The target is an anti-sigma factor antagonist from Streptosporangium.

Target sequence: MRDGAVSHFSVSVTDYRGCSVIALDGELDALSVPLLQQVLGDALARGRTHLVIDVAKLTFCDSTGIWVLAEGHQRAAAAGGRLTLAYVHGVLKRLLEVIRQAGVLPLDVEFITTLEW

Starting nanobody, numbered sequentially: QVQLVESGGGMVQPGGSLRLSCAASGFTFSDYWMSWVRRAPGKGPEWVSTIAEDGDRTSYADSVKGRFTISRDNAKNTLYLQMNSLKPEDTALYYCTALSFSMDDDYLEYRYYWGQGTQVTVSS

In silico complex, binder last:
């Protein structure tokens, strides 16, 4: 129920101490975004407002993927929680910094180099 | 040559409305996220709103939600901001910005442009 996959992308969910860790593997694009949207929506519907998106194995992210993460953060914040990204590195880190520096979208997400249990 | 030219600013009383426009040229408008950013006197830039390439997704700062509406017309290469229920704290220089990027796991290319701004003043 909380896990899912398409041919180039999979998601696994682990609930931990009042948060949900949502691990992404593969490519986040227009074809895979619906799966992430469903997982985020399900977590929020279960009352999980502290969401950790583990991006260690994320190899691609397009503009639609960035929008879905930003929307997830805004929904979590509206519910009194937060969305954070963990293991942000490589090209994704550079892209998020460009977006943040440009001030074009409020990706007020915390960067975590290691998951804390 | 890239140009972003904002217009439609002016003076308005609290509760009033304004519609800002941004005319874009020199790049493929429909490949870009378009945003409004404002700078109040003595303050740094504050993000207002962003609209995706085809207009299907929008996002707003909490301070303007429900009052401002971002839109775009890709056939006219024009970005808009409808501002309703204006407050004195909305007084600022409003900038149009454009961002596009292309990335995969080992490559990032991006373009980012900023206009000259149009002044909005909300006072009694």
């Amino acid at each position: 129920m909380r896990d899912g996959a398409v041919s180039h992308f999979s998601v696994s969910v682990t609930d931990y101490r009042g948060c949900s860790v949502i691990a992404l593997d593969g490519e986040l694009d227009a074809l895979s975004v619906p799966l992430l949207q469903q997982v985020l929506g399900d977590a929020l519907a279960r009352g999980r407002t502290h969401l950790v998106i583990d991006v260690a194995k994320l190899t691609f992210c397009d503009s639609t993927g960035i929008w879905v993460l930003a929307e997830g953060h805004q929904r979590a914040a509206a519910a009194g929680g937060r969305l954070t990204l963990a293991y942000v590195h490589g090209v994704l880190k550079r892209l998020l910094e460009v977006i943040r520096q440009a001030g074009v979208l409020p990706l007020d997400v915390e960067f975590i180099t290691t998951l804390e249990w | 040559q890239v140009q972003l030219v904002e217009s439609g600013g002016g003076m308005v009383q609290p509760g009033g409305s304004l519609r800002l426009s941004c005319a874009a040229s020199g790049f493929t408008f429909s490949d870009y996220w378009m945003s409004w950013v404002r700078r109040a006197p003595g303050k740094g830039p504050e993000w207002v709103s962003t609209i995706a390439e085809d207009g299907d997704r929008t996002s707003y700062a909490d301070s303007v939600k429900g009052r401002f509406t971002i839109s775009r017309d890709n056939a006219k290469n024009t970005l808009y901001l409808q501002m309703n229920s204006l407050k004195p704290e909305d007084t600022a220089l409003y900038y149009c910005t454009a961002l596009s990027f292309s990335m995969d796991d080992d490559y990032l290319e991006y373009r980012y442009y900023w206009g000259q701004g149009t002044q909005v003043t909300v006072s009694s």

All structures and binding outcomes here are computed, and none comes from a measurement.

The first step, F101H+D104M in the binder's CDR3, ranks lower than the starting design. Histidine keeps the phenylalanine's contacts with target S63 and L95 but loses D62, while methionine gives up the aspartate's contact with target F60 and only grazes M1 and V91. Either loss could be responsible, and neither substitution is kept.

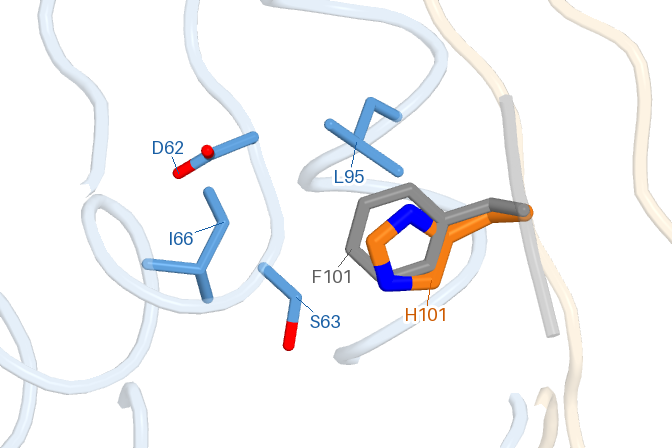
F101H beside target D62, S63, I66 and L95, with the old side chain in gray, the new one in orange and target residues in blue. Here and below, any dashes link polar atoms that lie close in one sampled model; the text follows the consensus of the predictions, so the two can differ.

L99K, also in CDR3, is predicted to diminish binding sharply. The leucine lightly touches target I99 and V104, whereas the lysine variant cannot be placed reliably on the target. A charge is probably costly among these nonpolar side chains.

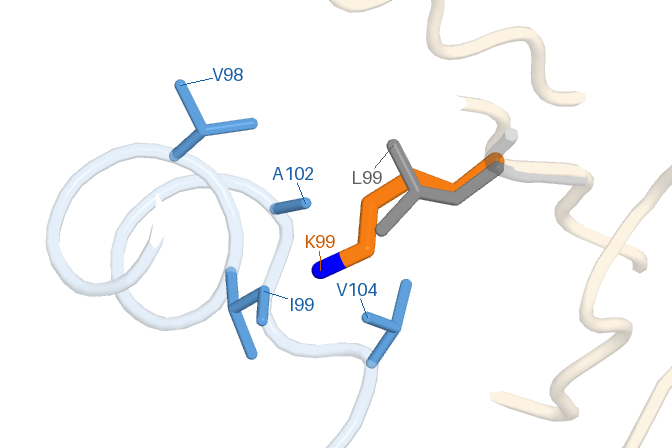
L99K laid onto the earlier design's pose, near target V98, I99, A102 and V104.

For E53Q+M103L, the predicted effect is negative. Glutamine preserves the hydrogen bond to target S63, and leucine adds target L92 to the methionine's contacts with C61, V91 and L95. Elsewhere, binder V37 gains target G103, but binder W33 and Y112 lose target I99 and V104, respectively. These indirect losses may matter, though neither substitution can be singled out.

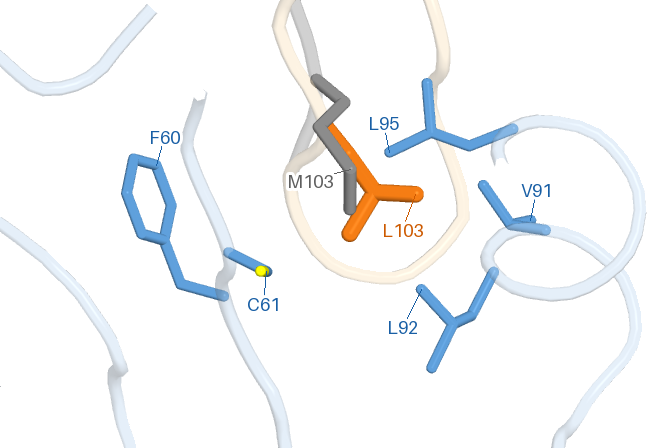
M103L with target F60, C61, V91, L92 and L95.

M103Q is computed to be favorable. Where methionine lies against target C61, V91 and L95, glutamine meets F60 and V91 and forms a hydrogen bond to the backbone of T59. An amide may suit this spot, where loop backbone borders nonpolar side chains. The variant replaces the start as the best design so far.

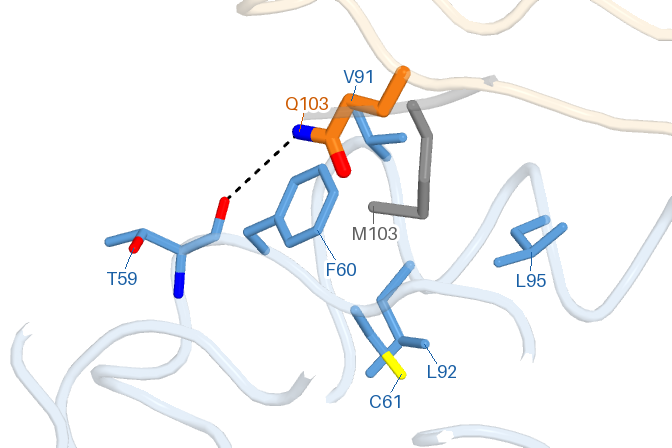
M103Q between target T59, F60 and C61 and the helix carrying V91, L92 and L95.

With S35W in CDR1, the design ranks far lower. Serine sits against target V104 and hydrogen-bonds to its backbone, while tryptophan leaves no dependable model of the complex. There is probably too little room for an indole ring.

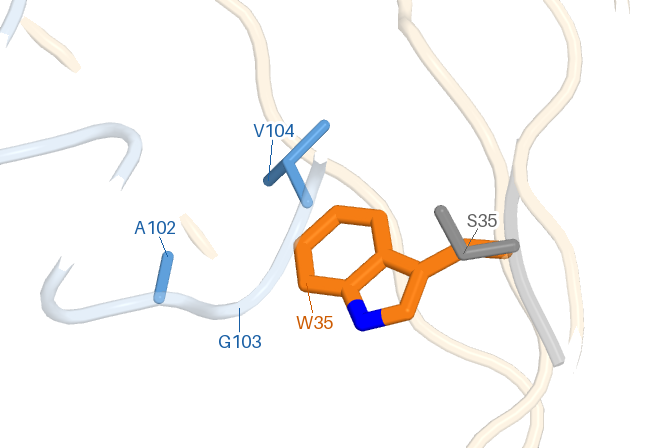
S35W next to target A102, G103 and V104.

The next step, A52I+Y110P, is predicted to diminish binding. Isoleucine contacts target W67 as alanine does, and proline keeps the tyrosine's contact with target V98 while adding L95. Binder S35, however, loses its hydrogen bond to target V104. Either the added bulk or proline's constrained backbone might shift the fit.

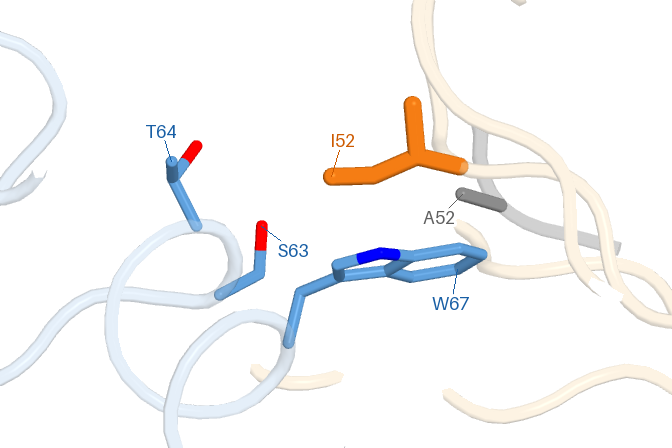
A52I with target S63, T64 and W67.

The predicted effect of E109D+Y112H is positive, and both substitutions are carried forward. Binder position 109 has no stable contact with the target in either form. At 112, histidine stays against target A102 but loses the tyrosine's hydrogen bond to that backbone and its contact with V104. The contacts do not explain the gain, and it cannot be assigned to either substitution alone.

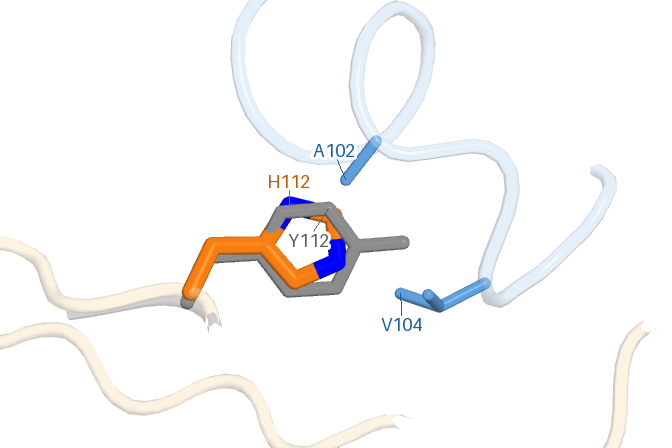
Y112H beside target A102 and V104.

E53D, in CDR2, is computed to be strongly unfavorable. Glutamate hydrogen-bonds to target S63, which aspartate hardly reaches, and binder W33 loses the hydrogen bond it now makes to the same serine. Since the charge is unchanged, side-chain length seems to be what counts.

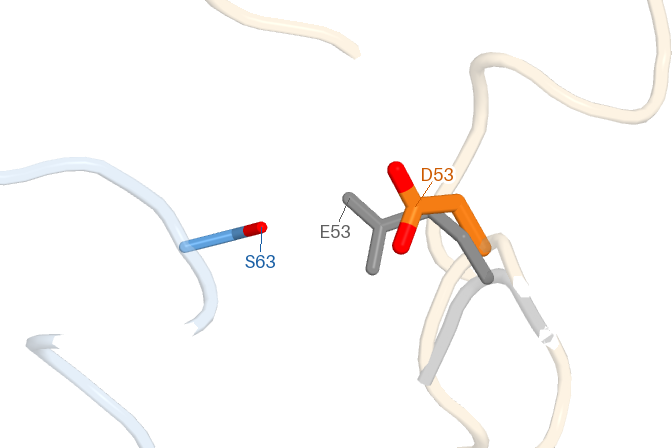
E53D facing target S63.

W33F ranks far below the best design so far. This CDR1 tryptophan hydrogen-bonds to target S63 and also spreads across I66, W67, I99, V104 and L105. Phenylalanine touches only S63, W67 and L105, and has no ring NH to donate. New contacts from binder T50 to target L105 and binder F101 to target D62 apparently cannot compensate.

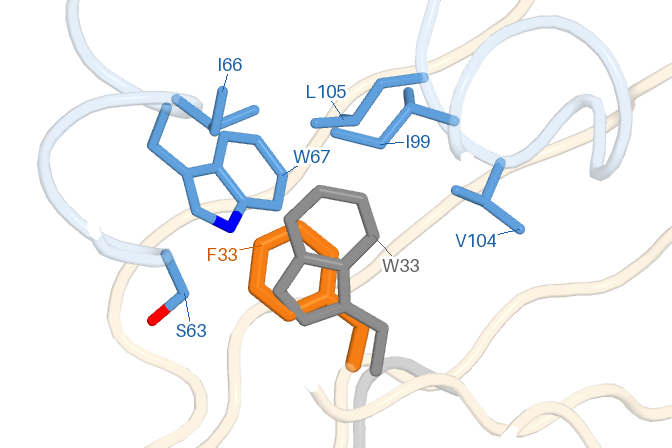
W33F among target S63, I66, W67, I99, V104 and L105.

I51L leaves the ranking essentially unchanged. Both isomers merely brush target W67, so the exchange probably alters little at the interface. Isoleucine stays.

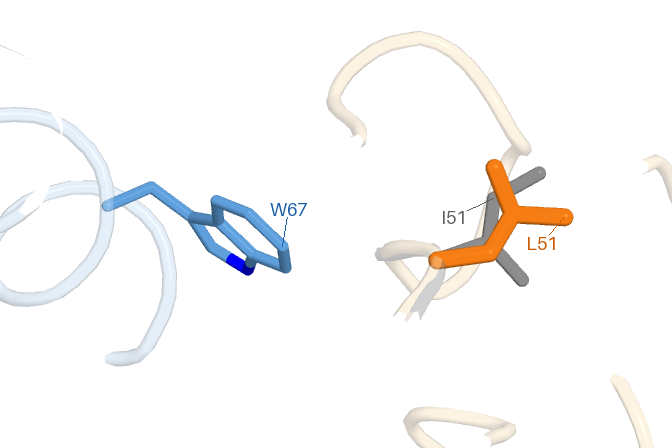
I51L near target W67.

Y110D is computed to be about neutral. Aspartate rests against target V98 just as tyrosine does, suggesting that this contact does not require an aromatic ring. The substitution is not carried forward.

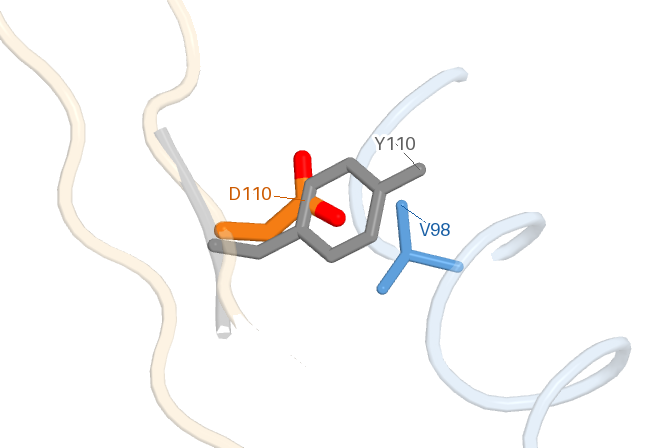
Y110D beside target V98.

For W33V, the predicted effect is strongly negative. The tryptophan's hydrogen bond to target S63 and its broad nonpolar contacts give way to a complex with no trustworthy arrangement. Together with W33F, this suggests that the site needs the indole's size, and perhaps its donor too.

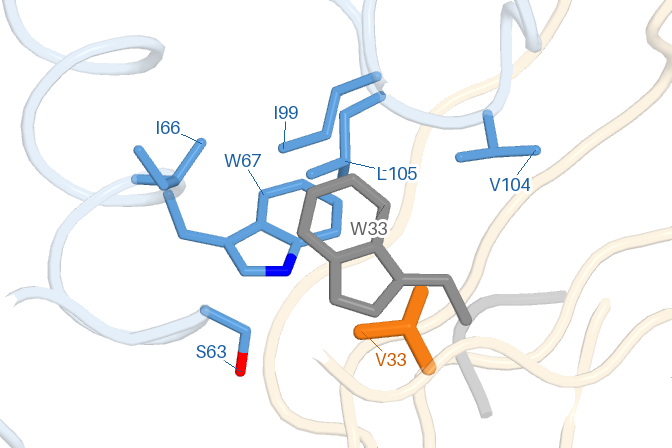
W33V with target S63, I66, W67, I99, V104 and L105.

R57L, in CDR2, is predicted to diminish binding. Arginine lies against target W67 and forms a salt bridge with target E71, and leucine retains only the W67 contact. The cost could come from losing the bridge or from putting a purely nonpolar group near the carboxylate.

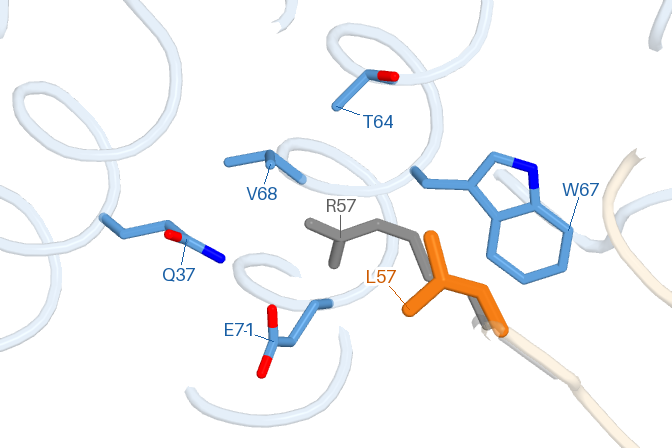
R57L near target Q37, T64, W67, V68 and E71.

With L99F, the design ranks higher and becomes the best so far. Leucine only skims target V98, I99, A102 and V104, whereas phenylalanine settles against them all. The larger ring plausibly fills a hydrophobic hollow, which would also account for the result with lysine. Around it, binder F101 gains target D62 and binder H112 gains target V104, while binder S35 and W47 lose their packing with target V104 and G103, respectively.

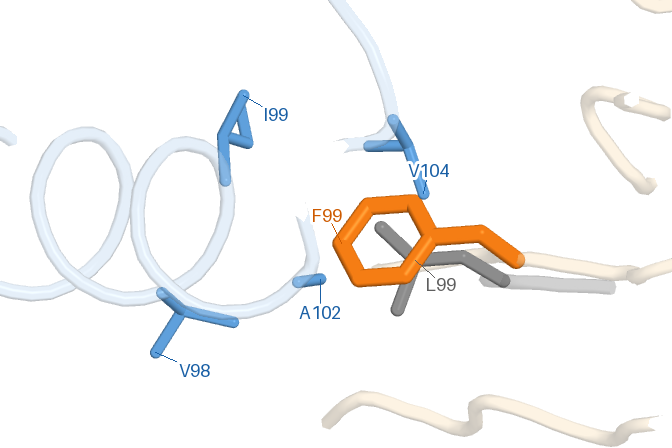
L99F with target V98, I99, A102 and V104.

The predicted effect of R57N is negligible, and arginine is retained. Like leucine, asparagine keeps the contact with target W67 and loses the salt bridge to E71. The bridge therefore looks dispensable, at least in this design, and polarity may better explain the difference between the two substitutions.

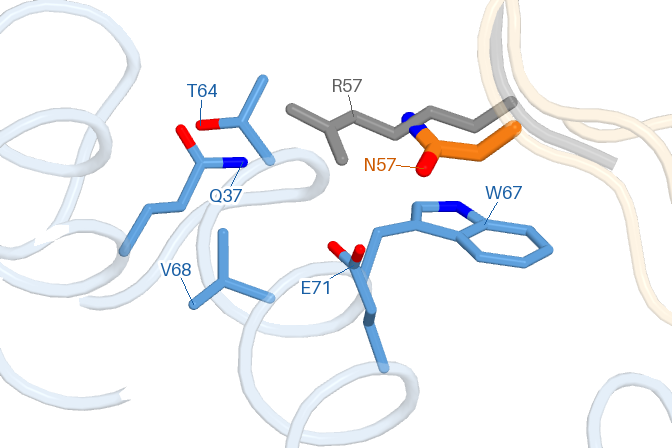
R57N near target Q37, T64, W67, V68 and E71.

S35D+A52V is computed to be highly unfavorable. Beforehand, the serine lightly touches target V104 and the alanine sits against target W67; afterward, no binding arrangement is predicted with confidence. A buried charge at 35 or crowding at 52 could be the cause, but this step does not separate them.

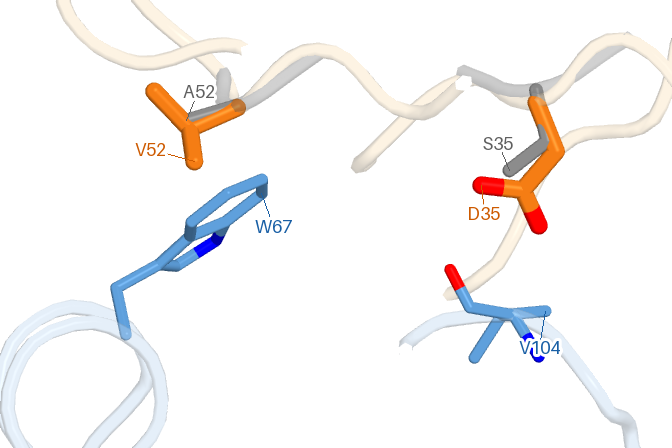
S35D+A52V laid onto the earlier design's pose, with target W67 and V104.

Q103M, a return to the starting residue, ranks lower. Glutamine at this stage contacts target F60 and V91, without its earlier hydrogen bond to T59. Methionine trades F60 for C61, L92 and L95, and binder F99 loses target A102. Touching more of the nonpolar surface seems to matter less here than reaching F60.

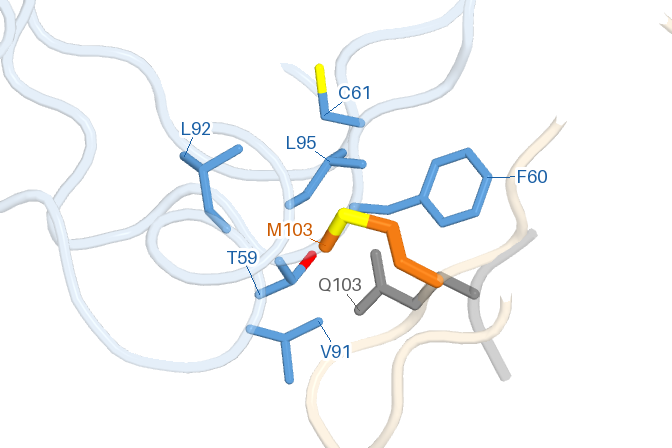
Q103M with target T59, F60, C61, V91, L92 and L95.

Q103Y is predicted to leave binding about the same, so glutamine stays. Tyrosine keeps target F60 and V91, adds C61, L92 and L95, and hydrogen-bonds to the C61 backbone, while binder F101 exchanges target D62 for I66. The extra contacts bring no clear gain. Tyrosine and glutamine both reach F60, unlike methionine and leucine, and both carry a polar group, so either feature may underlie the preference.

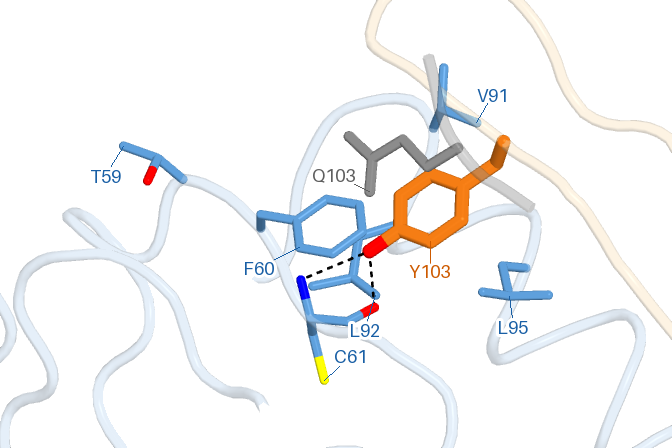
Q103Y with target T59, F60, C61, V91, L92 and L95.

The best design overall carries L99F+M103Q+E109D+Y112H. It ranks far higher than the start, and its interface is predicted with confidence.

Final sequence: QVQLVESGGGMVQPGGSLRLSCAASGFTFSDYWMSWVRRAPGKGPEWVSTIAEDGDRTSYADSVKGRFTISRDNAKNTLYLQMNSLKPEDTALYYCTAFSFSQDDDYLDYRHYWGQGTQVTVSS

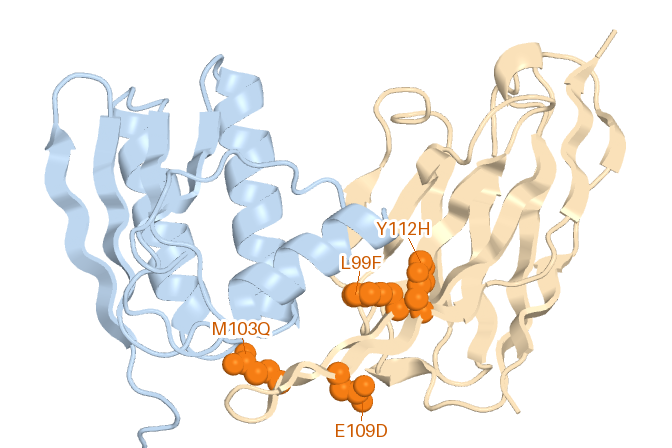
The final complex, with the target in pale blue, the binder in pale orange and side chains that differ from the start as orange spheres.

Against this target, the predictions favor a binder built around W33, which spans the target surface from S63 and W67 to I99 and L105, and a side chain at 53 long enough to hydrogen-bond to target S63, as glutamate is. Binder position 99 does best with a large nonpolar ring against target V98, I99, A102 and V104. At 103, the models prefer glutamine or tyrosine reaching target F60, and at 57, a polar or positive residue beside target W67 and E71. Binder D109 and H112 are favored as a pair. Binder W47 and T50 hydrogen-bond to the backbone of target V104, and binder F101 and L108 cover target L95, though none of these is tested alone. Binder positions 51 and 110 tolerate leucine and aspartate, respectively.

The predictions argue against a smaller residue at binder position 33, a shorter one at 53, bulk at 35, lysine at 99, leucine at 57 and methionine at 103. They also disfavor F101H+D104M, E53Q+M103L and both pairs that enlarge A52, although the individual substitutions in those pairs remain unresolved.